# Redesigning a minibinder for a helix-turn-helix domain-containing protein

The target is a helix-turn-helix domain-containing protein.

Target sequence: MAIPTWLWQGDEGGASRTGTTERDLSAADIERVTAALDVLSDETRREILTVLYGRTEPISYSALQEAVDVRDNGRLNYHLRQLDDLLTVADGTYALNDYGETVLQSVLAQERRLRP

Starting binder sequence: SSSSSDDLEELIRKAAKKHAKKLFKKYLRRNGPEDAEEARAYFKQIYEAAVPLFKKLLKAASS

Backbone model:
């Protein structure tokens, strides 16, 4: 049976409650990318990501802390929370997730291209 | 239809330009303006690089 045009309007979007449209999802993705780039502006967070980059296995909190030489647990925990979207944290260990690897790799490649 | 794609492209370019402005300000703080034409050319380079960067990262973000 044909669906009324009101229910069908935007066709795939007829069932969508306008609160989560393709527009909104794309805008949210842009905000996610913008946030990731802002997170990478901090020197300590860049060092954390670089230490994790290229490792094939997750590393422990204490191994990470030693590698980045951040002795204050509160400060390290703050930075790790800011990096949440880019990390996988499981069983007390830390690794870059796929998104985090792509973000870091792409930013570093761009910076190399744009040297004065 | 195609207008939806055009709107997304505009949002990407706006975000990329904002990002390029941040990078350009950092460049100016380190190097200072030597030549206005050279500075303008460098901003164009940053902006043109930022557009494909955003497109790549958007693909990754939506996965």
């Amino acid at each position: 049976m044909a669906i009324p045009t009101w229910l069908w309007q935007g066709d795939e979007g007829g069932a969508s409650r306008t609160g989560t449209t393709e527009r909104d999802l794309s805008a949210a993705d842009i905000e996610r990318v913008t946030a990731a780039l802002d997170v990478l502006s901090d020197e300590t967070r860049r060092e954390i990501l670089t230490v994790l980059y290229g490792r094939t296995e997750p590393i422990s909190y204490s191994a990470l802390q030693e590698a980045v030489d951040v002795r204050d647990n509160g400060r390290l925990n703050y930075h790790l929370r800011q990096l949440d979207d880019l990390l996988t944290v499981a069983d007390g260990t830390y690794a870059l997730n796929d998104y985090g690897e792509t973000v870091l790799q792409s930013v570093l490649a761009q910076e190399r291209r744009l040297r004065p | 239809s195609s207008s939806s794609s055009d709107d997304l492209e505009e949002l990407i370019r706006k975000a990329a330009k904002k990002h390029a402005k941040k990078l350009f300000k950092k460049y100016l703080r380190r190097n200072g303006p030597e030549d206005a034409e050279e500075a303008r050319a460098y901003f164009k380079q940053i902006y043109e690089a930022a557009v494909p960067l955003f497109k790549k990262l958007l693909k990754a973000a939506s996965s």

Every structure and outcome here is computed, and nothing said about binding comes from a measurement.

## 1. L11G, L58E, A61Q

The binder swaps L11G, L58E and A61Q come out far behind the starting design in the prediction. Originally, L11 rests on target I30, L58 on target D29, I30 and V33, and A61 on target Y99. The mutant cannot be placed reliably. Glycine removes a hydrophobic side chain and glutamate brings like charge toward D29, so either could contribute.

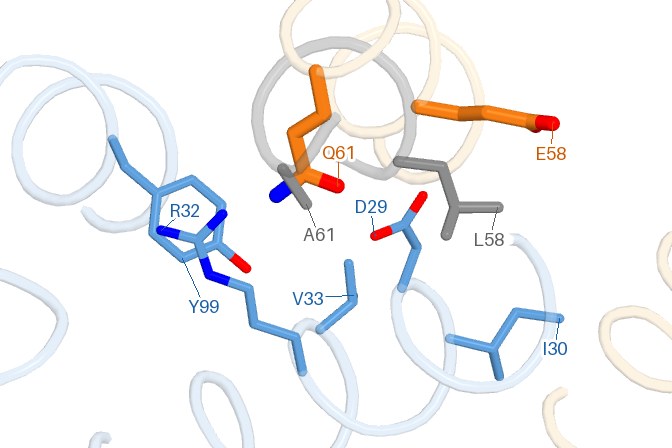
A61Q and L58E are overlaid on the starting pose near target D29, I30 and Y99, with old side chains gray, new ones orange and target residues blue. In every panel, a dashed line is a polar contact in that particular model; the description keeps to bonds found in a majority of the models.

## 2. L11R, Y27S, A49L

With L11R, Y27S and A49L, the mutant scores far below the incumbent, still the starting design. The replaced residues lie against target I30, P116 and the Q110/L114 patch, respectively, and no dependable complex emerges. Charged arginine may be a poor neighbor for I30, but its effect is not isolated.

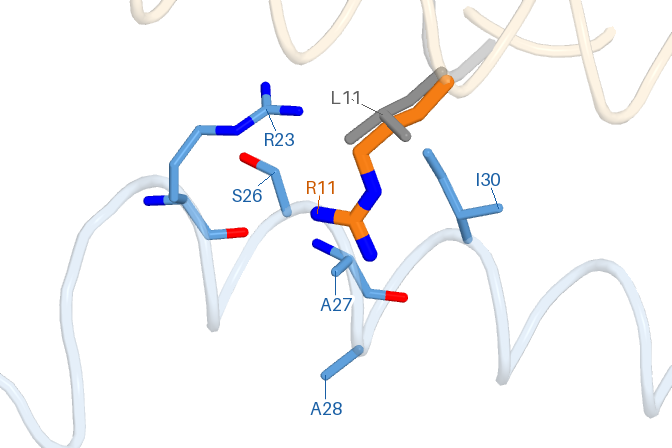
L11R is overlaid on the starting pose near target S26, A27 and I30.

## 3. L11R, L53V, F54Y

Combining L11R, L53V and F54Y greatly underperforms in silico. In the incumbent, L53 meets target S106 and F54 covers target V33 and L37; the mutant's placement is uncertain. The recurring arginine is one suspect, and valine's weak preference for helices is another.

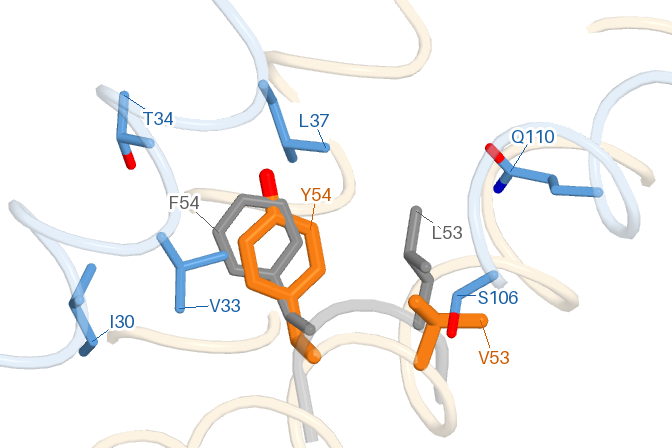
F54Y and L53V are superimposed on the starting pose beside target V33, L37 and S106.

## 4. Y27S, A61L, S62N

The Y27S, A61L and S62N mutant scores about level with the incumbent and is not kept. L61 reaches target D29, R32 and Y99, and N62 hydrogen-bonds to D29, while S27 gives up target P116. Gains and losses may cancel. Position 61 appears to have room for leucine, and Y27S now looks less likely to explain mutant 2.

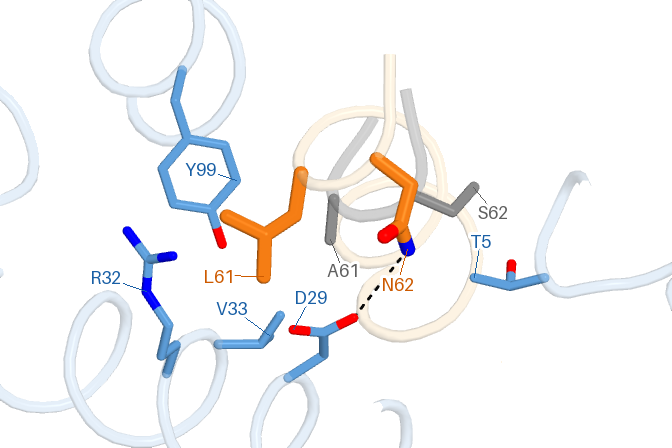
A61L and S62N appear with target D29, R32 and Y99.

## 5. I12W, Y42F, F54Q

By the model, I12W, Y42F and F54Q make the binder far less likely to bind. No convincing arrangement is found. F42 lacks the hydroxyl with which tyrosine can bond to the backbone of target L114, and Q54 offers a polar amide to hydrophobic target V33 and L37. Bulky W12 might also crowd target I30.

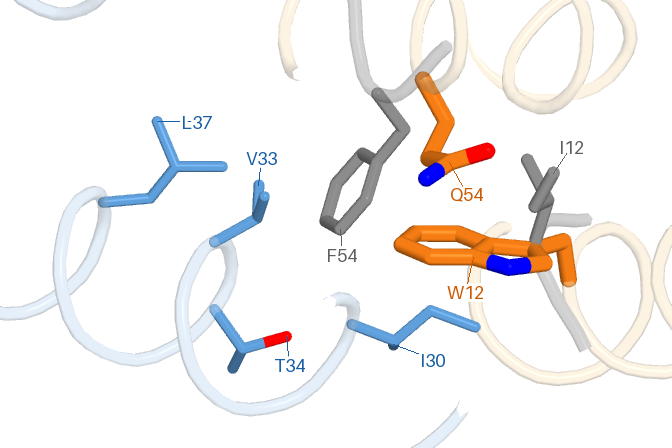
F54Q and I12W are laid onto the starting pose near target I30, V33 and L37.

## 6. L11M, A49I, A60N

The mutant carrying L11M, A49I and A60N is far inferior by the score. Its contacts cannot be trusted, but the incumbent's A49 sits against target Q110 and L114, and A60 against target Y99 and T102. Replacing helix-favoring alanines with branched isoleucine and polar asparagine may disturb that fit.

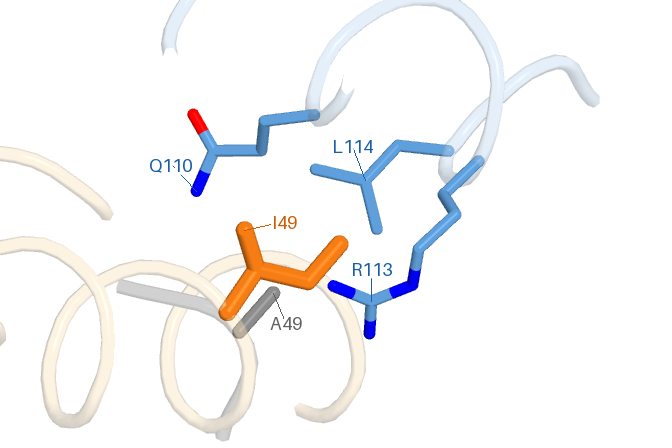
A49I is overlaid on the starting pose beside target Q110, R113 and L114.

## 7. L23A, A50S, F54Y

Together, L23A, A50S and F54Y come out roughly even in the prediction, so the incumbent stays. Y54 still covers target V33 and L37 and adds a hydrogen bond to target T34. Elsewhere, binder Y42 loses its hydrogen bond to target L114, and binder I46 leaves that residue. Tyrosine seems tolerated, which shifts suspicion in mutant 3 toward the other swaps.

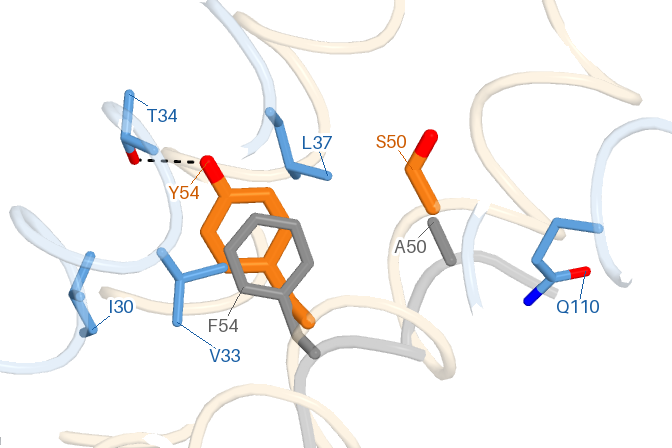
F54Y and A50S are shown with target V33, T34, L37 and Q110.

## 8. S4P, A49D, A50N

The S4P, A49D and A50N mutant outperforms the starting design in silico and becomes the incumbent. Where alanine only nestled against target Q110 and L114, D49 hydrogen-bonds to Q110 and forms a salt bridge with target R113 while retaining L114. N50 turns a glancing contact with Q110 into a hydrogen bond, and binder Q45 gains one to the R113 backbone. P4 has no stable contact, so matching these polar partners is the likeliest explanation, though no swap is tested alone.

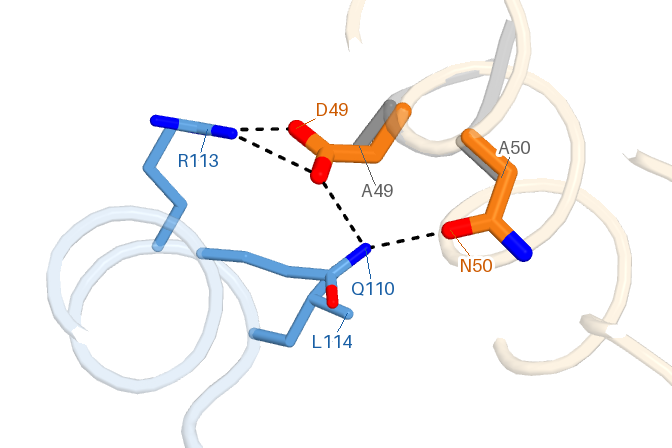
A49D and A50N are shown with target Q110, R113 and L114.

## 9. D7V, Y42W, A60H

Adding D7V, Y42W and A60H gives a mutant that scores below the new incumbent. The binder shifts, with H60 still on target Y99 and T102 and position 7 still grazing target R23. W42 lies on target R115, giving up tyrosine's packing on target L114 and P116 and its bond to the L114 backbone. That loss may outweigh new packing elsewhere.

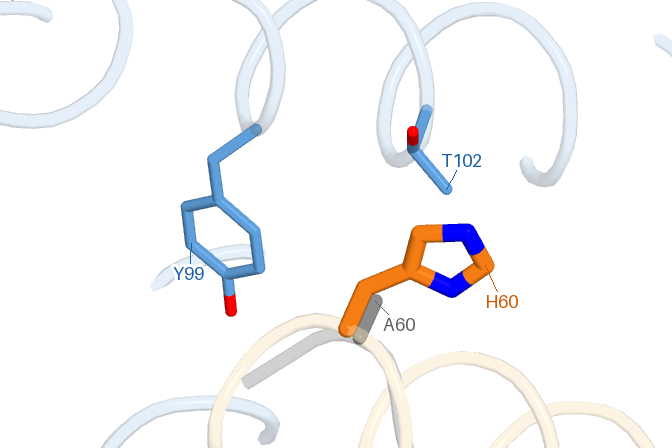
A60H appears beside target Y99 and T102, with the old binder superimposed on the new pose.

## 10. H19V, Y42F, L58Y

H19V, Y42F and L58Y leave the mutant far behind in the prediction. It has no reliable placement. Valine may not reach target L37 as H19 does, position 42 again loses its hydroxyl, and tyrosine may be too large for leucine's seat on target D29, I30 and V33.

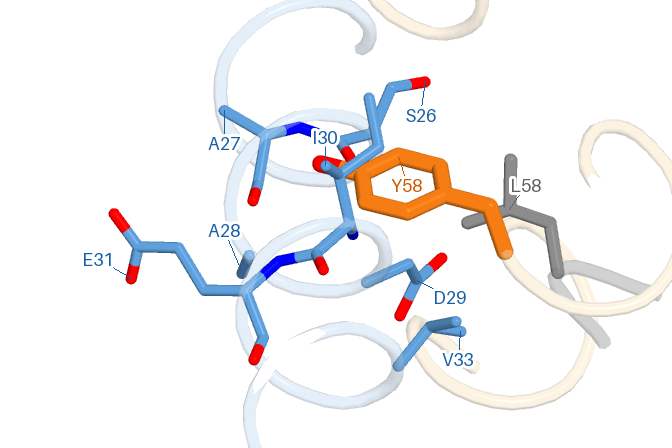
L58Y is laid onto the incumbent's pose near target D29, I30 and V33.

## 11. L8Q, L11M, L58F

With L8Q, L11M and L58F, the design is inferior by the score. The binder repositions: M11 moves from target I30 to target S26 and A27, and F58 loses leucine's contact with target V33. Q8 hydrogen-bonds to S26 and binder D7 forms a salt bridge with target R23, but these polar gains apparently do not repay the lost hydrophobic packing.

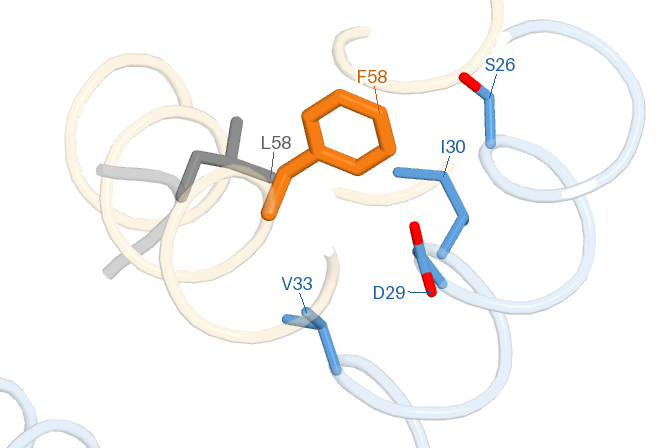
L58F is shown with target S26, D29, I30 and V33.

## 12. D49E, K56R, L57V

The swaps D49E, K56R and L57V underperform by a wide margin in silico. In a shifted complex, the longer E49 keeps the salt bridge to target R113 but loses target Q110 and L114. L57 spans target V33, L37, T102 and V103, whereas the shorter V57 drops L37 and T102 and picks up target Y99. R56 stays marginal. Each swap preserves chemical class, suggesting that length and shape matter too.

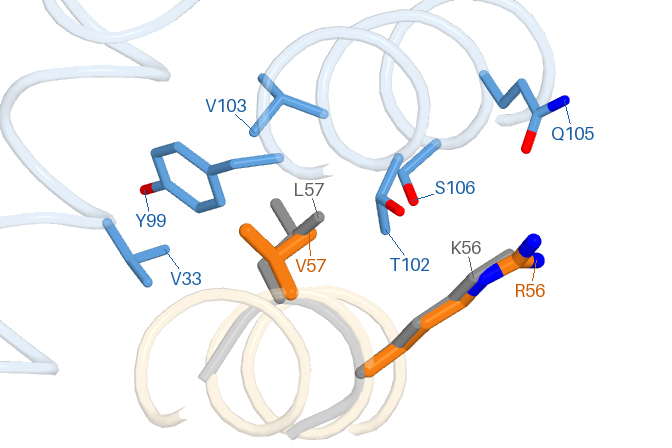
L57V and K56R appear near target V33, V103 and S106, with the old binder laid onto the new pose.

## 13. I12P, K56Y, L57A

A binder with I12P, K56Y and L57A is much less likely to bind, by the model. Its position on the target is unresolved. Alanine probably cannot fill leucine's space between target V33 and V103, and proline may independently distort the binder's first helix.

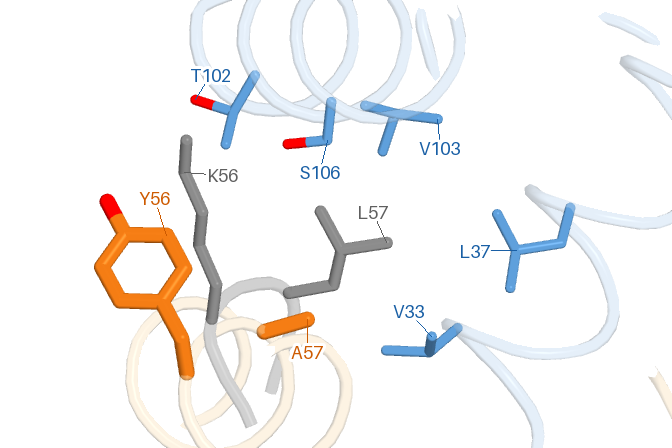
L57A and K56Y are overlaid on the incumbent's pose beside target V33, V103 and S106.

## 14. D49N, L53F, L57F

The D49N, L53F and L57F mutant scores far below the incumbent. No trustworthy complex results. Neutral asparagine cannot form the salt bridge to target R113, and the rings may overfill the space that L53 and L57 occupy around target L37.

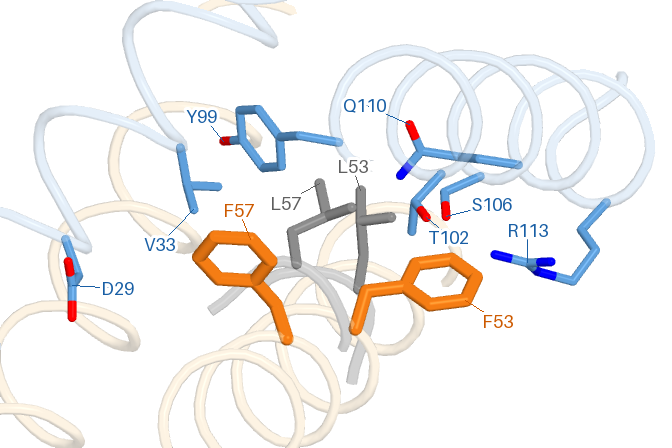
L57F and L53F are superimposed on the incumbent's pose near target V33, T102 and S106.

## 15. D7A, A15S, L57V

Swapping in D7A, A15S and L57V puts the design far behind in the prediction. The model cannot settle on a placement. D7 only brushes target R23, and A15 target I30 and T34, so the well-packed L57 seems the costliest loss, consistent with mutant 12.

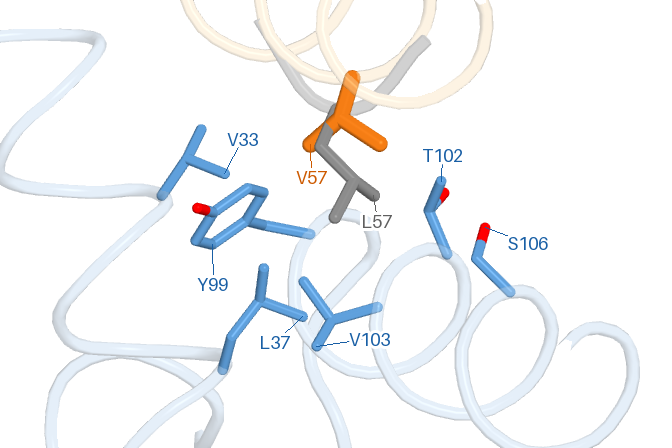
L57V is laid onto the incumbent's pose among target V33, L37, T102 and V103.

## 16. I46T, D49E, L57F

By the score, the combination of I46T, D49E and L57F is greatly inferior. With no credible complex to inspect, the old contacts are the only guide. Threonine offers target L114 less hydrophobic surface than I46, glutamate may again miss target Q110, and phenylalanine may crowd leucine's site.

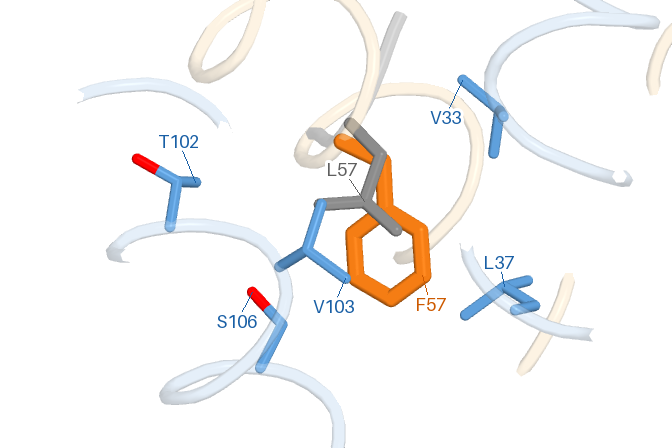
L57F is overlaid on the incumbent's pose among target V33, L37, T102 and V103.

## 17. L57N, L58M, A60S

The mutant with L57N, L58M and A60S heavily underperforms in silico. Its docking is uncertain. Asparagine is close to leucine in size, but its amide would find no side-chain hydrogen-bond partner in target V33, L37 or V103. Altered packing at binder positions 58 and 60 could add to the cost.

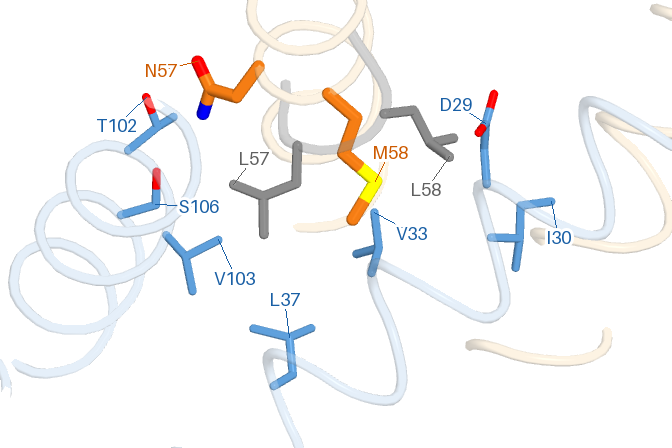
L57N and L58M are superimposed on the incumbent's pose near target I30, V33, L37 and V103.

## 18. D49G, K56P, A61N

D49G, K56P and A61N make binding far less likely, by the model. No reliable arrangement appears. Glycine removes the carboxylate that engages target Q110 and R113, and both glycine and proline could destabilize the binder's second helix, which carries most of the interface.

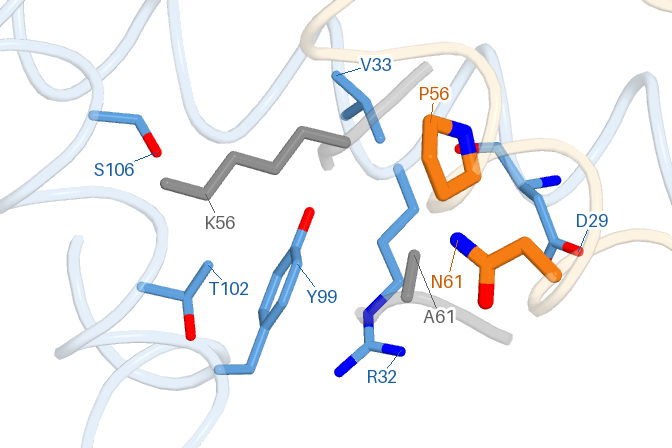
A61N and K56P are laid onto the incumbent's pose beside target R32, Y99 and S106.

## 19. L23M, A60F, A61L

The L23M, A60F and A61L mutant comes out ahead in the prediction and replaces the incumbent. F60 keeps alanine's contacts with target Y99 and T102 and extends to target D98. L61 lies against target R32 and Y99, without alanine's backbone hydrogen bond to R32, while M23 only skims target Q110 and L114. As the binder shifts, its I12, F54 and S62 gain packing on target I30, T34 and L25, respectively, and its I46 leaves target L114. Fuller coverage around Y99 plausibly helps, but no swap is isolated, and A61L also appears in the roughly even mutant 4.

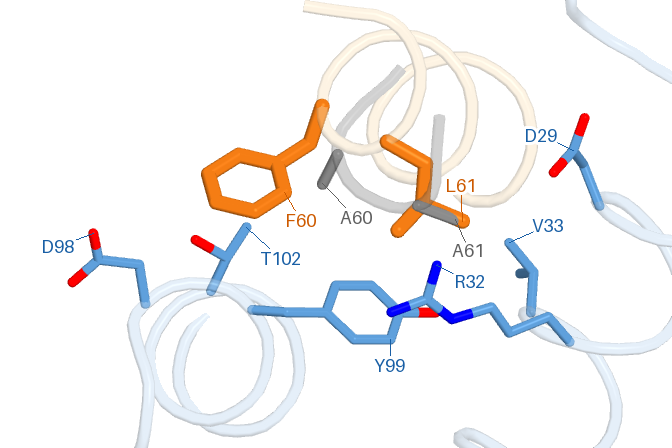
A61L and A60F appear with target R32, D98, Y99 and T102, with the old binder overlaid on the new pose.

## What this target wants from a binder

The best design overall is mutant 19, which carries S4P, L23M, A49D, A50N, A60F and A61L. It scores above the start, and its interface is predicted with confidence.

Final binder sequence: SSSPSDDLEELIRKAAKKHAKKMFKKYLRRNGPEDAEEARAYFKQIYEDNVPLFKKLLKFLSS

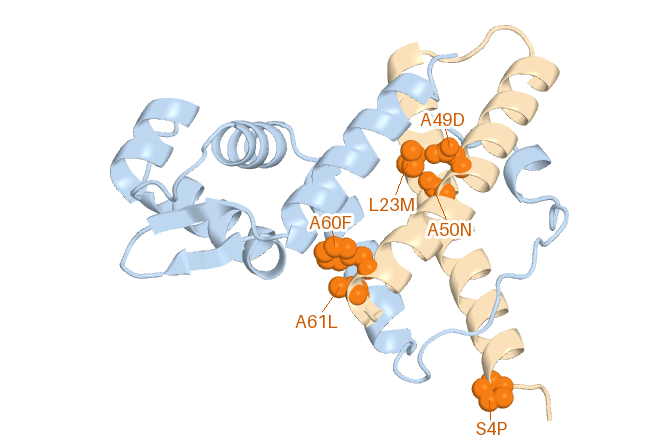
The whole final complex shows the target in pale blue, the binder in pale orange and side chains that differ from the start as orange spheres.

The predictions favor a closely fitted hydrophobic face over target I30, V33, L37 and V103, built from binder L11, L53, F54, L57 and L58. Leucine at 57 looks especially important: every mutant replacing it falls far behind, although each carries other swaps. Mutants altering 11, 53 or 58 also lose, while 54 appears to accept either phenylalanine or tyrosine.

On one side of that core, the predictions favor short polar side chains, with binder D49 and N50 addressing target Q110 and D49 pairing with target R113. Nearby, they favor keeping binder Y42, whose hydroxyl can bond to the backbone of target L114. On the other side, binder positions 60 and 61 have room for larger hydrophobic residues around target Y99.

The same results argue against polar residues in the hydrophobic core, glycine or proline within the helices, and assuming that a conservative swap such as D49E or L57V will preserve the fit.